Side-chain swaps in a minibinder against a bacterial metal-sulfur cluster assembly factor

The binder covers a surface of this assembly factor made mostly of loops, with short helical stretches alongside. It is an 82-residue helical minibinder that meets the target through its third and fourth helices. All structures and changes in binding described here come from computation, not measurement.

Target sequence: MDTVREALRSVVDPELHLNIVDLGLIYSIKESAPGKVHITMTLTTPGCPVGSAILQAVERVVEQLPGIEEVDVELTFEPRWTPEFITDEGRRFLNML

Starting binder: SKEIDEKLKELLKKLVKEGSLEALEEIEEFIKEQIKKNPDYGKEFFDVYYDFYEEYSDELDGAQKSLFHLLDTIIIRLSVRN

Co-folded model of the target and the binder:
């Protein structure tokens, strides 16, 4: 699943300019069966106007990976996202801007 | 604290009612003051904000949602500063 996580780094929040992995939006990546990937993720707020575009980009990026037949993206707010989920690299990036 | 949470809710209601950059700036200044006193305040902001959004989401139009997203971005940047 590291390949999926690395591909997800190409998906960027358009306002923060930070990839969604370092923003802490990916809660889990699991393979339920060969080539079937289940991604559990969140958004920074429930009403995020770019949320649907982010979810679509996640699906698109992972579907295009070799050996992936099916991608299921689950949006959850349990737990609610908090700034503490931002990675150390994400914090360094945001402080540079 | 309960007093800080209620003040934040009051400011959020004002932002919904007025939809103005002045209302947004008032919230930003309030948050800056709270972060100065408690560097971890950003977490409390998002808890209050989530509860507020759930209560008022059906009443928000697209422009109001954009103002809230702008506020979200500002608070995230304030919360990660050294």
């Amino acid at each position: 699943m590291d390949t999926v996580r690395e591909a997800l780094r190409s998906v960027v929040d358009p306002e923060l300019h930070l990839n969604i992995v370092d923003l802490g939006l990916i809660y889990s990546i699991k393979e339920s069966a060969p080539g079937k990937v289940h991604i559990t993720m969140t958004l920074t707020t429930p009403g995020c106007p770019v949320g649907s575009a982010i979810l679509q980009a996640v699906e698109r990026v992972v579907e295009q990976l070799p050996g992936i037949e099916e991608v299921d993206v689950e949006l959850t707010f349990e737990p609610r996202w908090t700034p503490e989920f931002i990675t150390d690299e994400g914090r360094r990036f945001l402080n540079m801007l | 604290s309960k007093e800080i949470d209620e003040k934040l809710k009051e400011l959020l209601k004002k932002l919904v009612k007025e939809g103005s950059l002045e209302a947004l700036e008032e919230i930003e200044e309030f948050i800056k003051e709270q972060i100065k006193k408690n560097p971890d305040y950003g977490k409390e902001f998002f808890d209050v904000y989530y509860d507020f959004y759930e209560e008022y989401s059906d009443e928000l139009d697209g422009a109001q949602k954009s103002l809230f997203h702008l506020l979200d971005t500002i608070i995230i940047r304030l919360s990660v500063r050294n």

The covered surface includes the target's Glu15 and Leu16, the loop from Thr44 to Pro49, the stretch from Arg80 to Glu84, and Arg91, Leu94 and Asn95. Each step applies swaps to the baseline, the best design so far, and is compared with it. Swaps always refer to the binder.

Step 1. I76L + V80E is predicted to hurt binding severely. In the baseline, these helix 4 residues both make nonpolar contacts: Ile76 with the target's Leu16, Thr44 and Trp81, and Val80 with its Arg91 and Leu94. The variant cannot be placed reliably on the target. Leucine changes the branching at one site and glutamate brings a charge to the other, so either could be responsible.

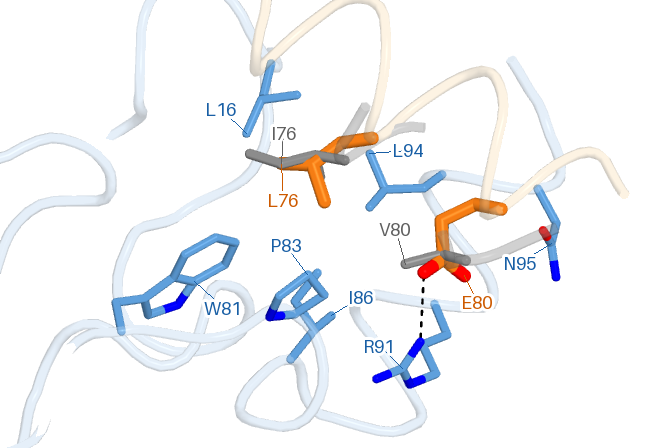
I76L + V80E near the target's Leu16, Trp81, Arg91 and Leu94, with old side chains in gray, new ones in orange and target residues in blue. In every panel, a dashed line is a polar contact in that particular model; the text counts only contacts that most of the models share.

Step 2. Once V80S is in the sequence, predicted affinity is lower. The binding arrangement is again uncertain. Serine could in principle keep the backbone hydrogen bond that Val80 makes with the target's Asn95, but it lacks valine's methyl groups. The likely cost is nonpolar contact with Leu94 and Arg91, which glutamate would also supply poorly.

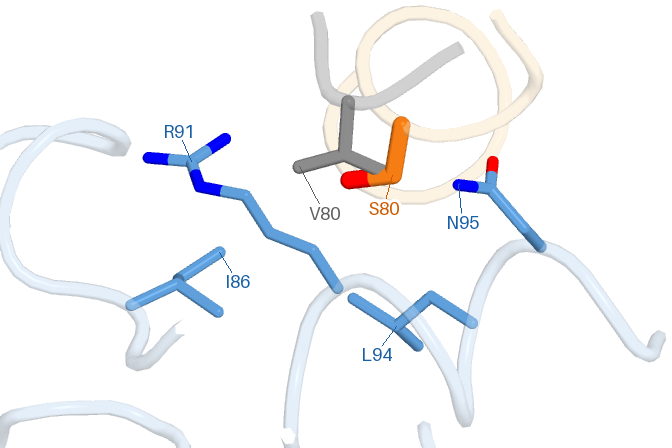
V80S beside the target's Ile86, Arg91, Leu94 and Asn95.

Step 3. Given D47A, the variant is expected to bind about as well as the baseline. Asp47, on helix 3, has a backbone hydrogen bond with the target's Arg80, whereas alanine only grazes that residue. The bond seems dispensable, perhaps because the binder's Asp51 and Glu54 already form salt bridges with the arginine. The starting design remains the baseline.

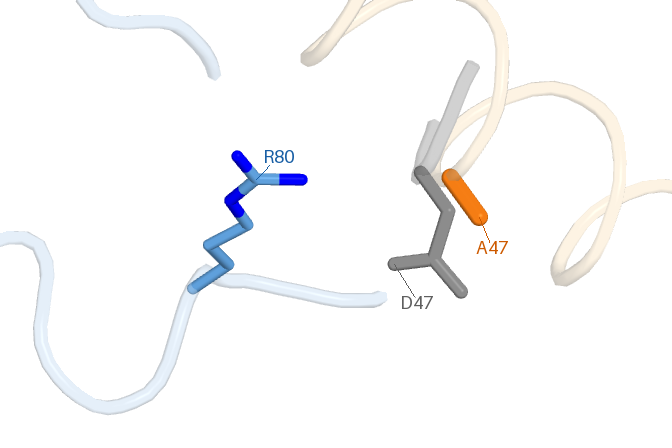
D47A beside the target's Arg80.

Step 4. The H69Y + R81N pair is roughly neutral for predicted affinity. On helix 4, His69 lies against the target's Glu15 and Pro49. The longer tyrosine keeps these contacts, reaches Cys48 and Val50, and hydrogen-bonds to Asp13, while binder position 81 stays at the fringe of the target's Asn95. The wider contact brings no evident gain, and the pair is not kept.

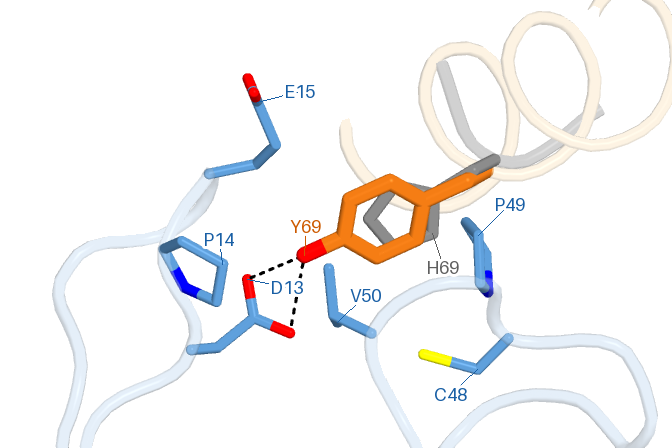
H69Y among the target's Asp13, Glu15, Cys48, Pro49 and Val50.

Step 5. E22A + D72N seems to help binding in the prediction and gives a new baseline. Position 22, on helix 2, has no lasting target contact in either form. On helix 4, Asn72 stays against the target's Thr45 but lacks the hydrogen bond that Asp72 makes to Thr44. A neutral amide may be easier to bury beside these threonines than a carboxylate, although the two swaps are not tested separately.

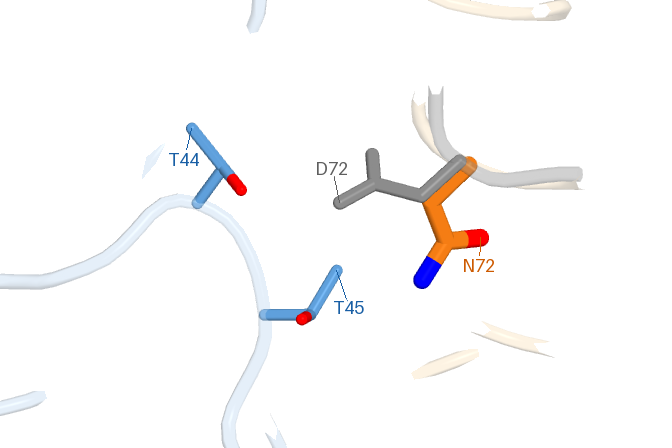
D72N beside the target's Thr44 and Thr45.

Step 6. With I76D in place, affinity is predicted to be much lower. No dependable bound structure emerges. Aspartate puts a charge where isoleucine fits among the target's Leu16, Thr44 and Trp81, and shedding its water in such nonpolar surroundings is probably costly. This swap alone shows how sensitive position 76 is.

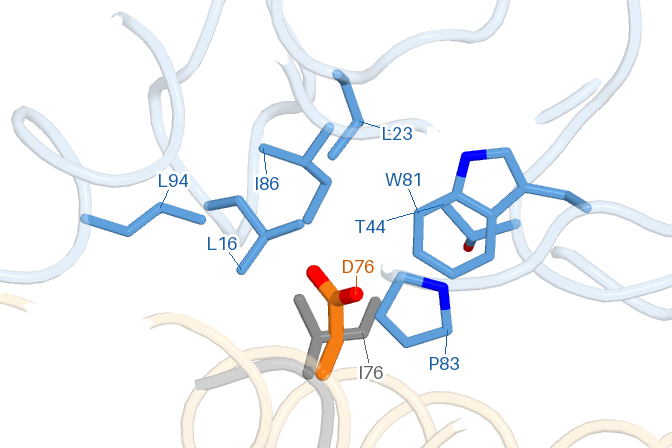
I76D overlaid on the baseline's pose, near the target's Leu16, Thr44, Trp81 and Pro83.

Step 7. Given L8F, the variant is expected to surpass the baseline, and it takes its place. Neither side chain at this helix 1 position has a steady target contact. Elsewhere, the binder's Asn72 gains a hydrogen bond to Thr44, and its Tyr50 gains contact with Thr45 while leaving Phe77. Its Asp47 loses the bond to Arg80, and its Tyr53 eases away from Pro46. The larger ring may adjust the packing of the binder's helices, but the contacts do not establish a cause.

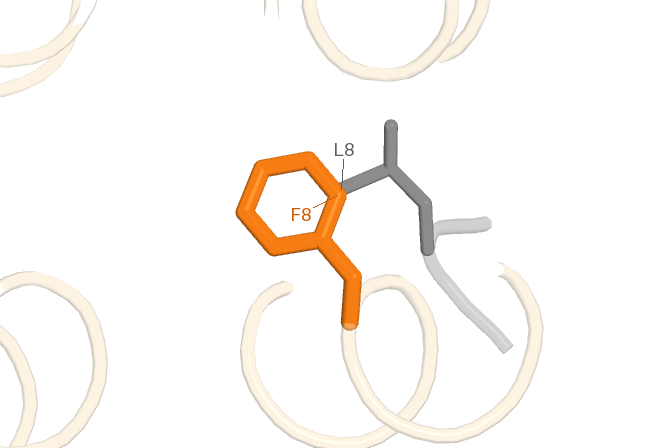
L8F in the binder, with no target residue close enough to be drawn.

Step 8. The H69L + N72Y + R77W combination sharply reduces predicted affinity. All three sit on helix 4. Leu69 keeps the target's Pro49 but loses Cys48, and Trp77 trades arginine's packing and hydrogen bond with Leu16 for contact with Leu97. Tyr72 hydrogen-bonds to both Thr44 and Thr45, yet the binder's Ile76 loses Thr44, its Tyr49 loses Thr45, and its Glu54 loses the salt bridge to Arg80. The bulky rings may push the binder out of position despite new bonds, though no single swap can be blamed.

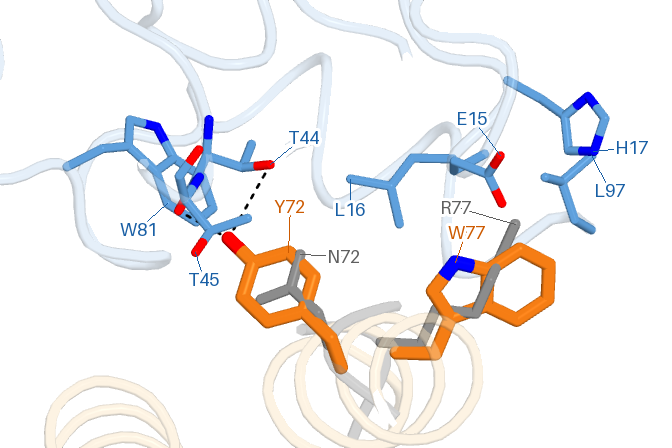
N72Y and R77W near the target's Leu16, Thr44, Thr45 and Leu97.

Step 9. Y53M seems not to matter for predicted binding. Tyr53, on helix 3, now only skims the target's Pro46 and Gly47, and methionine skims Pro46. With so little contact, the ring apparently contributes little, and the baseline stands.

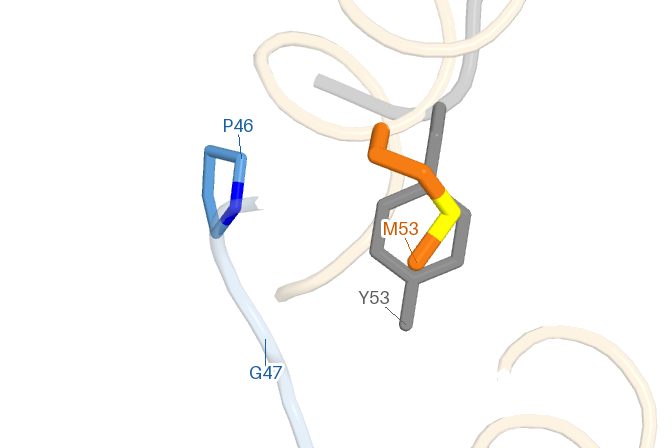
Y53M beside the target's Pro46 and Gly47.

Step 10. Once V48A + S57H is in the sequence, computed affinity is essentially unchanged. Both are on helix 3, where position 48 stays clear of the target. His57 just reaches the target's Pro46 and Gly47, and the binder's Tyr53 gains a hydrogen bond to the Gly47 backbone, while its Val80 loses contact with Arg91. These shifts may offset one another, and the pair is not kept.

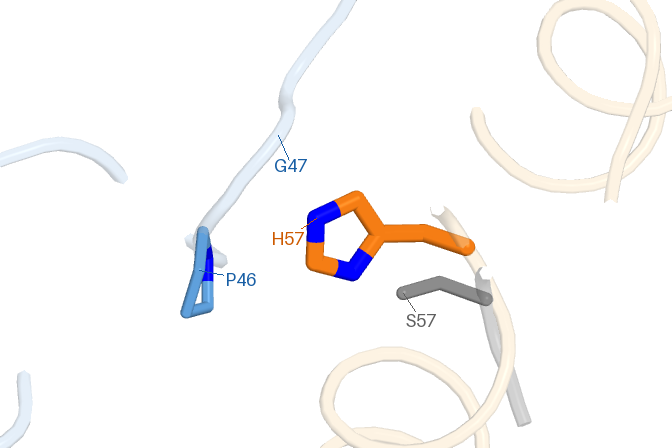
S57H beside the target's Pro46 and Gly47.

Step 11. Given Y53V + E54V + N72S + I76S, the variant is expected to fall far short of the baseline in binding. Val53 remains marginal, and Val54 cannot replace glutamate's salt bridge to the target's Arg80. Ser72 loses the hydrogen bond to Thr44, and Ser76 gives up isoleucine's packing, only brushing Trp81 and Pro83. Step 6 makes position 76 a likely contributor, but the losses cannot be separated.

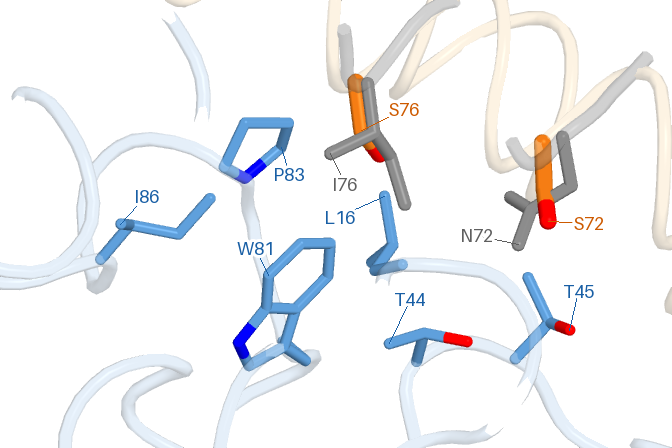
N72S and I76S near the target's Leu16, Thr44, Thr45 and Trp81.

Step 12. The L12M + Y53M + K65L + T73V combination enhances predicted affinity and becomes the baseline. On helix 4, Val73 keeps threonine's contact with the target's Leu16 and adds Glu15, while Leu65 edges up to Gly47 and Pro49, which lysine does not reach. Met12, on helix 1, is away from the target, and Met53, neutral alone in step 9, remains peripheral. The binder's Lys43 loses its packing with Glu84, and its Arg77 loses a hydrogen bond to Leu16. A more nonpolar face on helix 4 is a plausible source of the gain, but the credit belongs to the group.

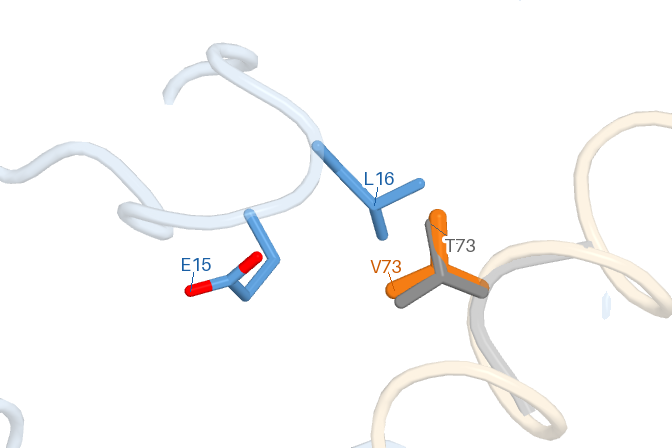
T73V beside the target's Glu15 and Leu16.

Step 13. L65T + I76W is predicted to hurt binding badly. The model finds no convincing placement for this variant. Threonine replaces a leucine with only slight target contact, whereas tryptophan is probably too large for the space between the target's Leu16, Thr44 and Trp81. Every variant lacking Ile76 fares much worse, suggesting that shape matters there as well as hydrophobicity, although only aspartate is tested alone.

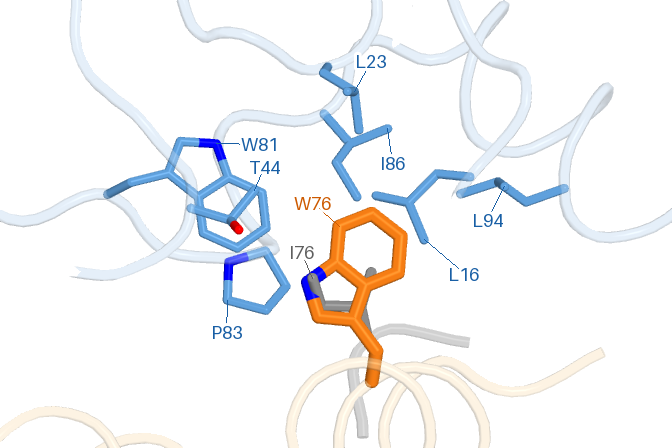
I76W among the target's Leu16, Thr44, Trp81 and Pro83.

Step 14. With M53W in the sequence, affinity is expected to be lower. Tryptophan rests on the target's Gly47, where methionine only grazes Thr45 and Pro46. The binder's Lys43 and Phe46 gain contacts with Glu84 and Thr82, but its Asn72 loses Thr45 and its Val73 loses Leu16. Since tyrosine and methionine are interchangeable here, the larger indole may be tilting helix 4 away from the target.

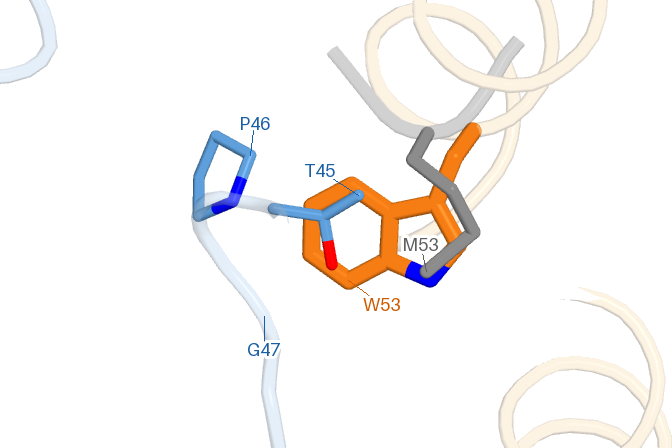
M53W beside the target's Thr45, Pro46 and Gly47.

Step 15. Given S57H + S79V + R81A, the variant is expected to outperform the baseline in binding, and all three swaps are carried forward. His57 now settles against the target's Pro46 and Gly47, and the binder's His69 gains contact with Cys48. On helix 4, Val79 offers Pro83 a more nonpolar partner than serine, while Ala81, like arginine, hardly meets Asn95. Better coverage of the prolines may explain the gain, but S57H brings no net benefit with a different partner in step 10 and cannot be credited alone.

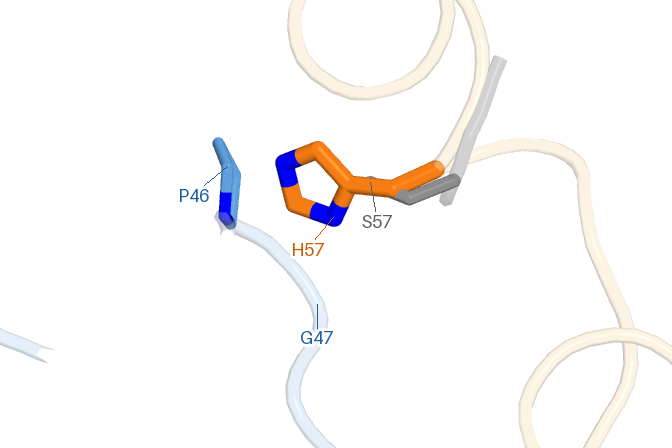
S57H next to the target's Pro46 and Gly47.

Step 16. The I35V + Y49H pair is about neutral with respect to predicted affinity. Position 35, on helix 2, is outside the interface, and both side chains at position 49, on helix 3, only brush the target's Thr45. This fits the lack of change, and the baseline is retained.

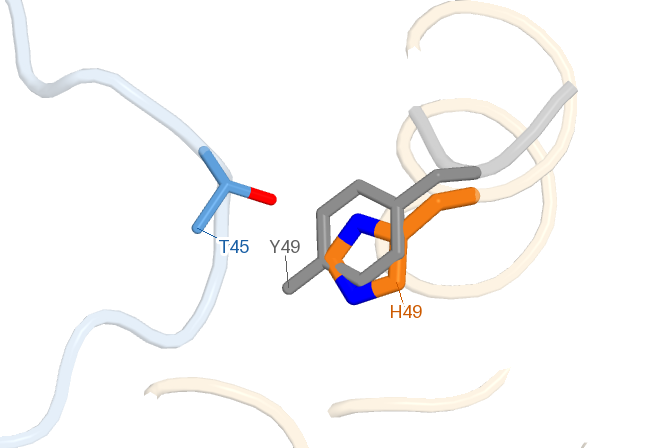
Y49H beside the target's Thr45.

Step 17. D61S appears to make no difference to modelled binding. Neither aspartate nor serine at this loop position holds a contact with the target, and the swap is not kept.

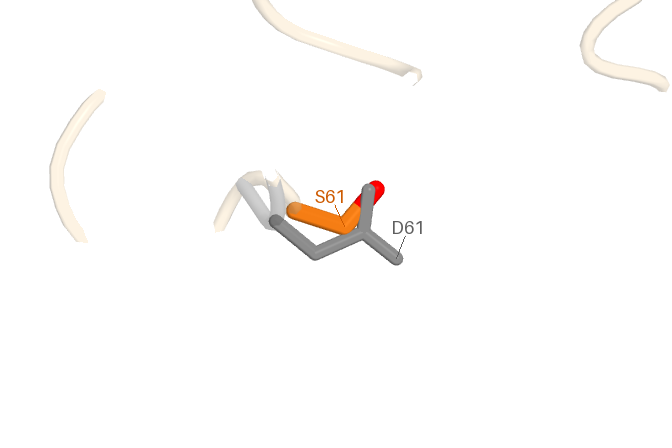
D61S in the binder, with no target residue near enough to be shown.

The best design is the one from step 15, carrying L8F + L12M + E22A + Y53M + S57H + K65L + D72N + T73V + S79V + R81A. It is predicted to bind far better than the starting design, and its interface is modelled with confidence.

Final binder: SKEIDEKFKELMKKLVKEGSLAALEEIEEFIKEQIKKNPDYGKEFFDVYYDFMEEYHDELDGAQLSLFHLLNVIIIRLVVAN

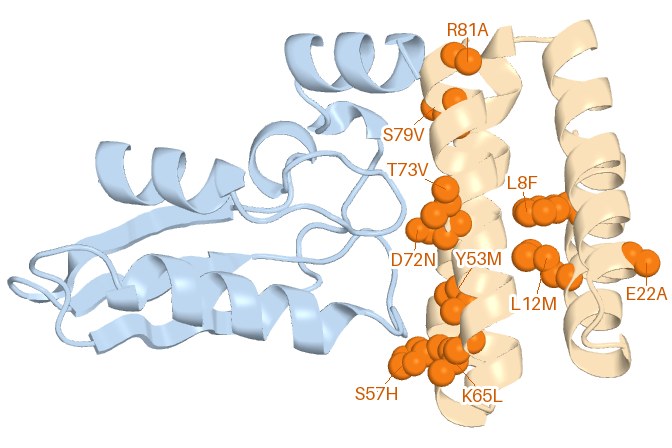
The final complex, with the target in pale blue, the binder in pale orange and the side chains that differ from the start as orange spheres.

For this target, the predictions favor a largely nonpolar face on helix 4, built from medium-sized side chains. They favor isoleucine at binder position 76 against the target's Leu16, Thr44 and Trp81, and valine at 80 against Arg91 and Leu94. The best design adds Val73 on the target's Leu16, Val79 on Pro83, Leu65 on Gly47 and His69 on Pro49, with a neutral Asn72 hydrogen-bonding to Thr44. Support for these additional positions comes only from combined swaps.

On helix 3, the favored design uses rings, with Phe46 on the target's Trp81 and Pro83, and Tyr50 and His57 on the loop around Pro46. Its acidic Asp51 and Glu54 pair with the target's Arg80. Away from the interface, phenylalanine is preferred to leucine at binder position 8. The predictions argue against charge or altered size at 76, polar residues at 80, tryptophan at 53, and bulky rings introduced together at 72 and 77. New contacts at the rim offer little predicted benefit when the central packing is lost.